Designing a minibinder against Piso0_001118

The site on Piso0_001118, a protein from the Debaryomycetaceae, poses a problem of mixed chemistry. Its strands place hydrophobic side chains among charged ones, a neighbouring helix is largely polar, and a proline-containing stretch near the C-terminus offers both nonpolar surface and backbone hydrogen-bonding groups. A binder has to cover the greasy parts without leaving the polar groups short of partners. All structures and outcomes here are computed, so every statement about binding is a prediction from a modelled interface, not a measurement.

The target sequence: MSINTVDLKQDYDLPVNDRGELPFDLMEFETIKYISKTARQSFELRLTRGEQGRSINIRAKDGCVYITNKRLLFITASSGDVTSFALYLSVLPKIQFIHKVVAPWFGANYWEFLFHTNPSISTAFDGLPMDTYFTGSFVFSDGGTFEFYKVFDELLQDIKNNPDIDENLPRYTP

The starting design, a helical minibinder of 80 residues: SDEELADYLEVLKVALEFLVSRIKNGLPNSSINDAAKMIVNIIKESGSESLLDYMADELSAQGDGQADFVRDWIIKKVRQ

Predicted structure:
């Protein structure tokens, strides 16, 4: 996971420009899977637990969300604490990571995730405190939360071929 | 310490919300497994029987056979 590492094209536009071009270059064998329809998604990344004398809460009010076969991206449209957030899918099988959609009675739907900064792979976490839990979220002010979740979860499940059957929860049979 | 234990409890509460949501929405077993394994790790890292009891009480309160099954599995994994 990294902040401010996405190389944005000169004169880019969000979510795409007039010609439908992305604001960033695709890596080798990288294909787009999801683009948010508007720039009205917000981003938050915070410590899940309180710590005396320290608080991490990284926010961007408006931006676009992208999923590729290799990464999840948030690109800030207006001023925020970050210009970009990147989550590489190859990291997810190596860490504790869970995610969900929340559809409250009132307000916008949002996607929420919880992960642990595993000290064994510290290079996967760009300057975050190690050995602790973070909660992140995307709020989708113009809808599309479920479509985002479906695309992301399908990619995550495709990556997670877990051969360690003895460590896993057995299927429940009533 | 009491402060560390309170911090682990806050994390456990969030993780339990993820687990219960996945059970209630009928998500695949792989999705439920991910949340259950995280909860095992949280409770083990805490070293706290009170967090194990909190998890067990929360899942028991769901009135759901799958939640009871996951509860029992978490208890087993924590105590290995």

In the starting model, binder helix 1 lies across the target's strands and the loop around Thr48. Helix 2 reaches from the strands to the C-terminal stretch, which helix 4 also covers. Each variant is made from the baseline, the best design so far, and compared with it. Substitutions always refer to the binder.

The first variant is E17L+F18Y, in helix 1. Binder Glu17 only grazes target Lys100, whereas Phe18 nestles among the target's Ile98, His99, Lys100, Glu112, Phe113 and Leu114. The modelled interaction gets weaker, and no reliable binding arrangement emerges. The tyrosine hydroxyl may fit poorly in an enclosed spot, or the lost acid near Lys100 may matter, but the two cannot be separated.

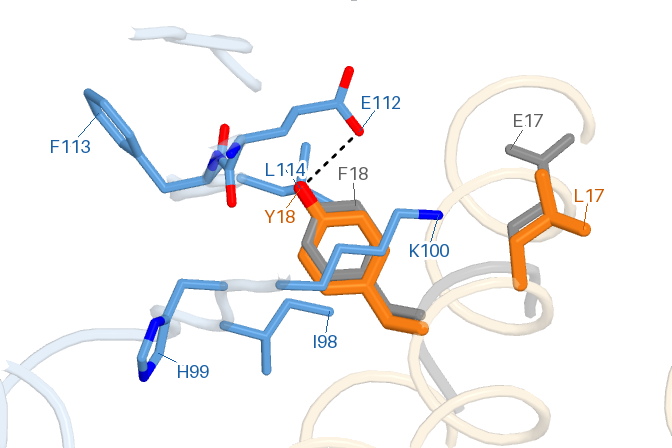
E17L+F18Y near target Ile98, His99, Lys100, Glu112, Phe113 and Leu114, with old side chains in gray, new ones in orange and target residues in blue. The close-ups each come from a single predicted structure, whose polar contacts are dashed; the discussion ignores those that don't recur across predictions.

G65P replaces a helix 4 glycine that has only marginal contact with target Tyr172. Predicted affinity is essentially unchanged, and the starting design remains the baseline. Proline is just as marginal a partner for Tyr172, while binder Phe69 loses contact with target Arg171. The position seems peripheral enough to tolerate a rigid residue.

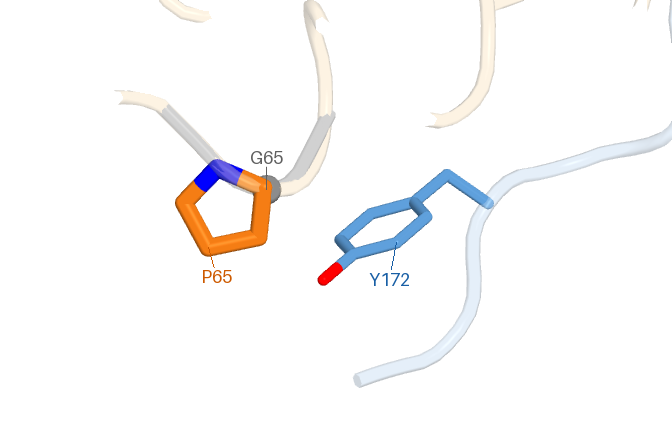
G65P beside target Tyr172.

In helix 2, D34S removes an aspartate that forms a salt bridge with target Lys160. The predicted effect is neutral, and the substitution is not kept. Serine hydrogen-bonds to target Asn161, and binder Lys37 gains contacts with Asn162 and Ile165, while the binder's Arg22 and Phe69 part from Ile98 and Arg171, respectively. The new interactions plausibly offset the lost ones.

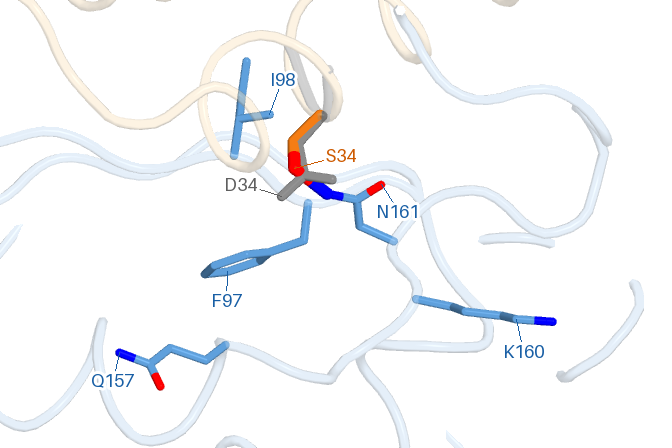
D34S with target Phe97, Ile98, Gln157, Lys160 and Asn161.

M38I alters a helix 2 methionine that rests against target Gln96, Phe97, Ile98, Leu114 and Tyr133. This is predicted to destabilize the complex, and the binder's placement becomes uncertain. Isoleucine is also hydrophobic, but it is shorter and branches next to the backbone, so it probably cannot follow the surface as flexible methionine does.

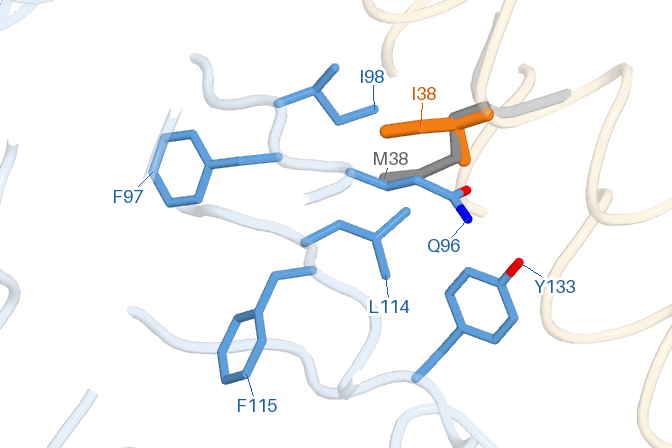
M38I among target Gln96, Phe97, Ile98, Leu114, Phe115 and Tyr133.

Back in helix 1, S21D changes a serine that just brushes target Lys100. Predicted affinity rises, and this variant becomes the baseline. The aspartate makes fuller contact with the lysine. No salt bridge appears in this model, but a negative charge beside a positive one is a likely source of the gain.

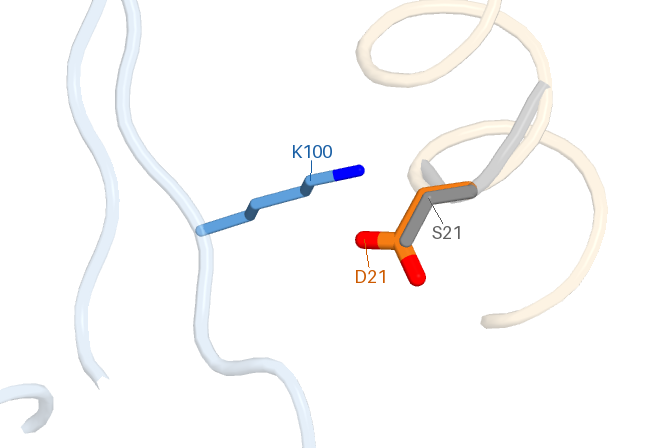
S21D next to target Lys100.

M38L+N41L changes the methionine again, along with binder Asn41, which touches and hydrogen-bonds to target Gln96. The modelled interaction gets much weaker, leaving no trustworthy pose to inspect. Leucine lacks methionine's reach at one position and cannot supply asparagine's hydrogen bond at the other. Either shortcoming, or both, could be responsible.

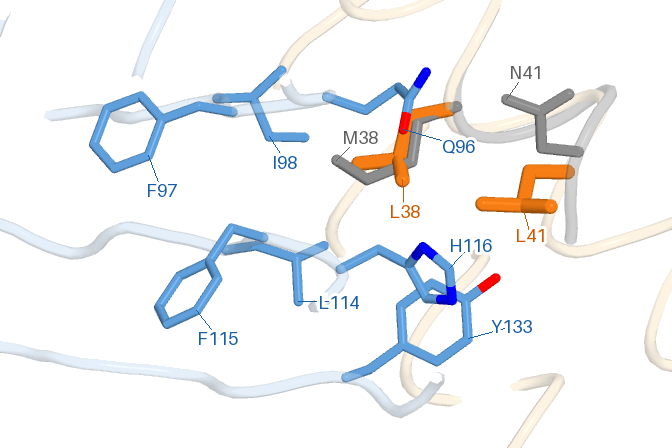
M38L+N41L with target Gln96, Phe97, Ile98, Leu114, Phe115, His116 and Tyr133.

V11Q replaces a helix 1 valine seated against target Thr48, Arg49 and Tyr133. Predicted affinity falls sharply, and the complex has no well-defined arrangement. The valine probably fills a snug space between loop and strand, where a longer side chain with a polar tip is hard to accommodate.

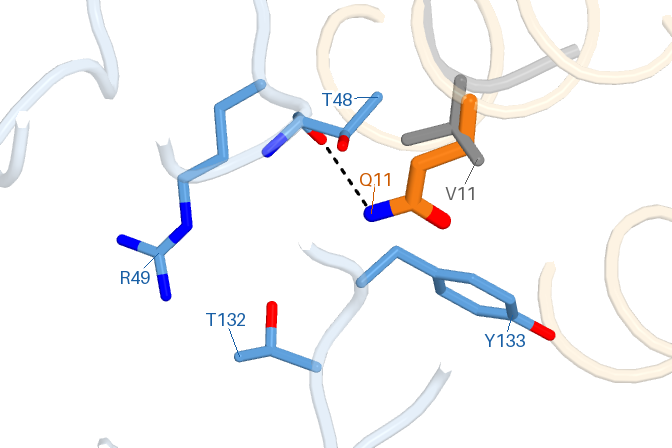
V11Q near target Thr48, Arg49, Thr132 and Tyr133.

One helical turn away, D7I replaces an aspartate lying against target Arg49 and Gly50. The predicted effect is strongly negative, again without a dependable pose. Although the aspartate forms no salt bridge in the model, its charge may complement Arg49 in a way that isoleucine cannot.

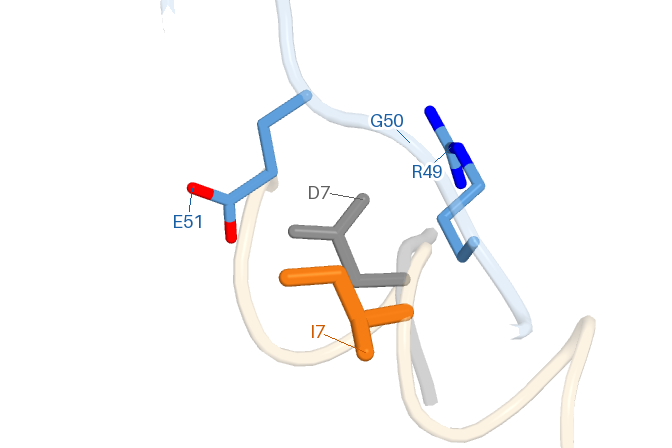
D7I beside target Arg49, Gly50 and Glu51.

R22N+G65P pairs the proline near target Tyr172 with a change in helix 1, where binder Arg22 touches target Ile98 and hydrogen-bonds to the backbone of His99. The pair is predicted to stabilize the complex, and both substitutions enter the baseline. Asn22 only skims His99 and Lys100, and Pro65 stays marginal. However, binder Asp21 now forms a salt bridge with Lys100, and the binder's Leu27 and Ser30 reach target Tyr149 and Gln157, respectively. Since G65P alone was neutral on an earlier baseline, R22N is the likelier contributor, perhaps because it removes a positive charge near Lys100.

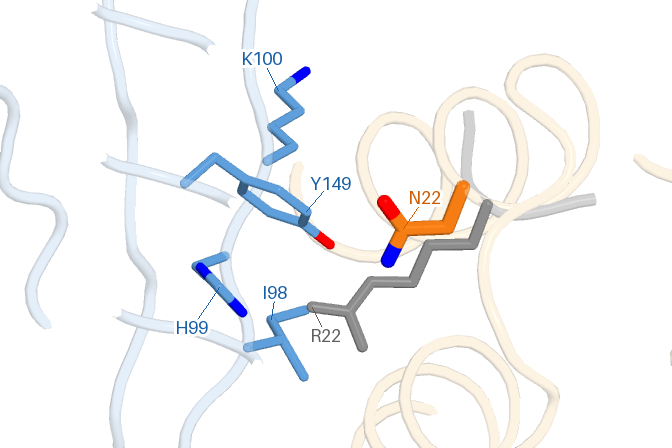
R22N with target Ile98, His99, Lys100 and Tyr149.

I42R replaces a helix 2 isoleucine that leans on target Tyr133. The modelled interaction gets weaker. Arginine keeps that contact and adds a hydrogen bond to the tyrosine, and the binder's Asn22, Leu27 and Pro28 gain contacts with Lys100, Phe146 and Tyr149, respectively. But binder Asn41 loses its hold on target Gln96, hydrogen bond included. The long, charged side chain may disturb this part of helix 2 at a cost the additions do not repay.

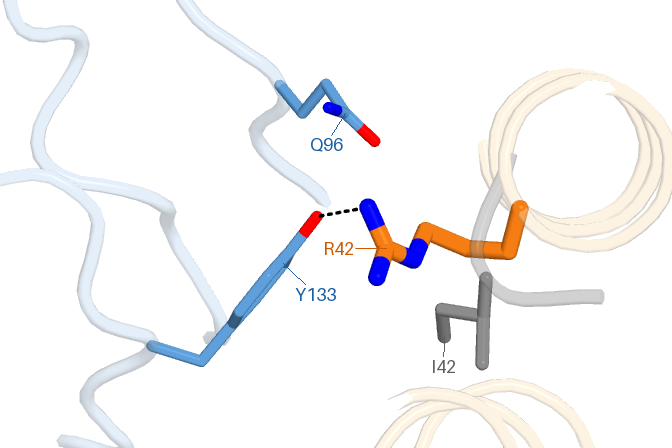
I42R near target Gln96 and Tyr133.

M38I is now tried on the current baseline, where the methionine still spans target Gln96, Phe97, Ile98, Leu114 and Tyr133. Predicted affinity falls steeply. This time the model shows what is lost: isoleucine keeps Gln96 and Ile98 but no longer reaches Phe97, Leu114 or Tyr133. That supports the inference that this position needs length and flexibility as well as hydrophobicity.

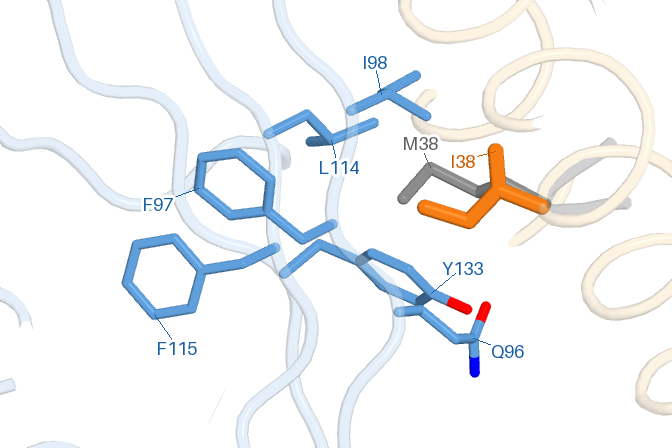
M38I against target Gln96, Phe97, Ile98, Leu114, Phe115 and Tyr133.

N33S+F69Y alters two residues facing the target's C-terminal stretch. Binder Asn33 contacts and hydrogen-bonds to Asn168 and Leu169, the latter through its backbone, while binder Phe69 covers Leu169, Pro170 and Tyr172. The modelled interaction holds about steady, and the baseline stands. Serine keeps Leu169 but gives up Asn168, and binder Val70 loses Leu169. Tyrosine preserves the ring's contacts and adds a hydrogen bond to the Pro170 backbone. Gains and losses may cancel, or each substitution may simply matter little.

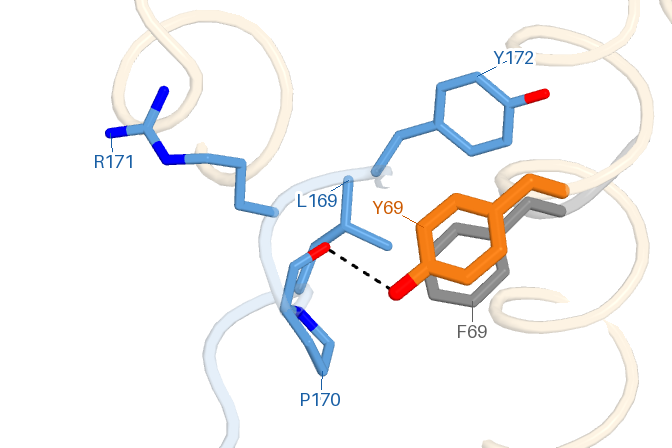
F69Y with target Leu169, Pro170, Arg171 and Tyr172.

N22D changes the asparagine that lightly touches target His99 and Lys100. Predicted affinity rises, making this the baseline. The aspartate has no persistent contact with the target, so contacts do not explain the gain. Longer-range attraction to Lys100 would fit the whole series at this position, since the predictions improve from positive arginine through neutral asparagine to negative aspartate.

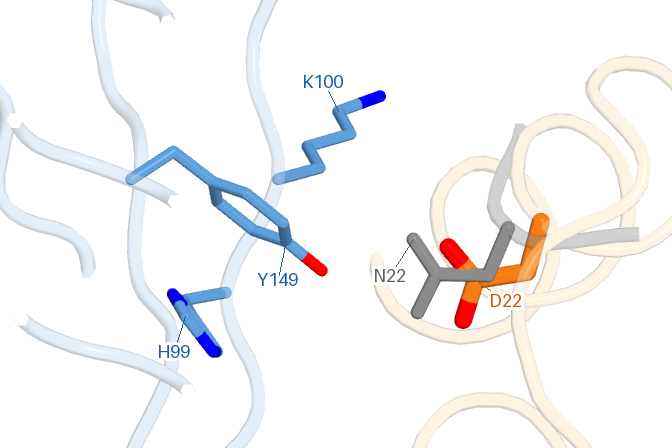
N22D near target His99, Lys100 and Tyr149.

A35F enlarges a helix 2 alanine that sits against target Ile98. The substitution is predicted to destabilize the complex severely. Phenylalanine still touches Ile98, but binder Asp21 loses its close packing with Lys100, and binder Asn29 loses both its hydrogen bond to the Leu169 backbone and its contact with Arg171. Losses at such separate places suggest that the ring wedges the partners apart.

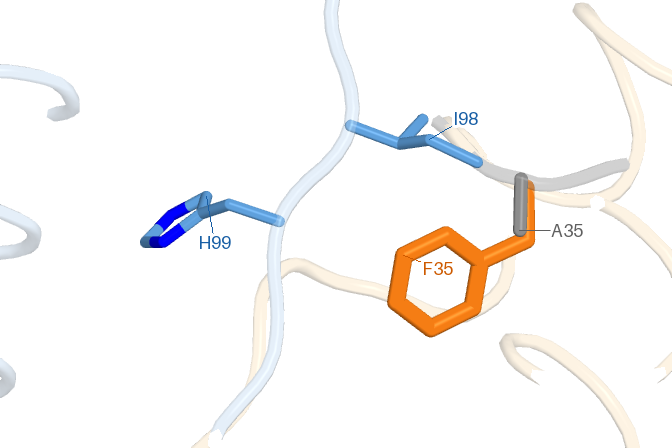
A35F beside target Ile98 and His99.

S31K replaces a helix 2 serine in slight contact with target Tyr149 and Asp153. Predicted affinity stays about level, and the substitution is not carried forward. Lysine makes a salt bridge with Asp153 and a hydrogen bond to His99, but the cost of desolvating and ordering its long side chain may absorb the benefit.

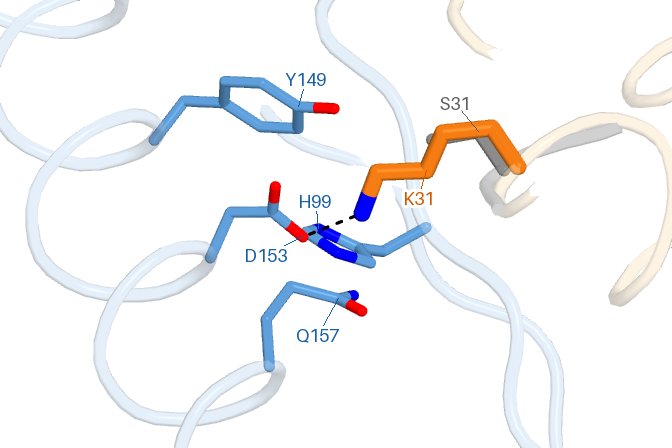
S31K with target His99, Tyr149, Asp153 and Gln157.

The best design overall carries S21D+R22D+G65P. Its modelled interaction is much stronger than that of the starting design, and its interface is predicted with confidence.

The final sequence: SDEELADYLEVLKVALEFLVDDIKNGLPNSSINDAAKMIVNIIKESGSESLLDYMADELSAQGDPQADFVRDWIIKKVRQ

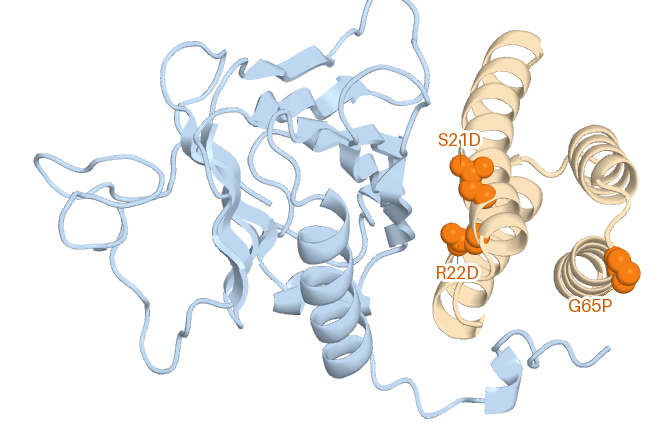
The whole final complex, with the target in pale blue, the binder in pale orange and the side chains that differ from the start as orange spheres.

The predictions favor a closely fitted hydrophobic centre on the target's strands. Binder position 38 wants the long, unbranched methionine to reach Phe97, Leu114 and Tyr133, position 35 a small residue against Ile98, and position 11 a compact nonpolar one between Thr48 and Tyr133. Ile42 is preferred to arginine. Phe18 and Asn41 are sensible to keep, although each was changed only as part of a pair.

Around that centre, the predictions favor acidic side chains near the target's basic ones: binder Asp7 by Arg49, and Asp21 and Asp22 by Lys100. The binder's Asn29, Asn33, Phe69 and Trp73 cover the target's C-terminal stretch, and the changes tried at positions 31, 33, 34, 65 and 69 look tolerated. Avoid bulk at 35, branching at 38, a long polar side chain at 11, a hydrophobe at 7 and positive charge at 22. An extra hydrogen bond or salt bridge does not by itself raise predicted affinity here.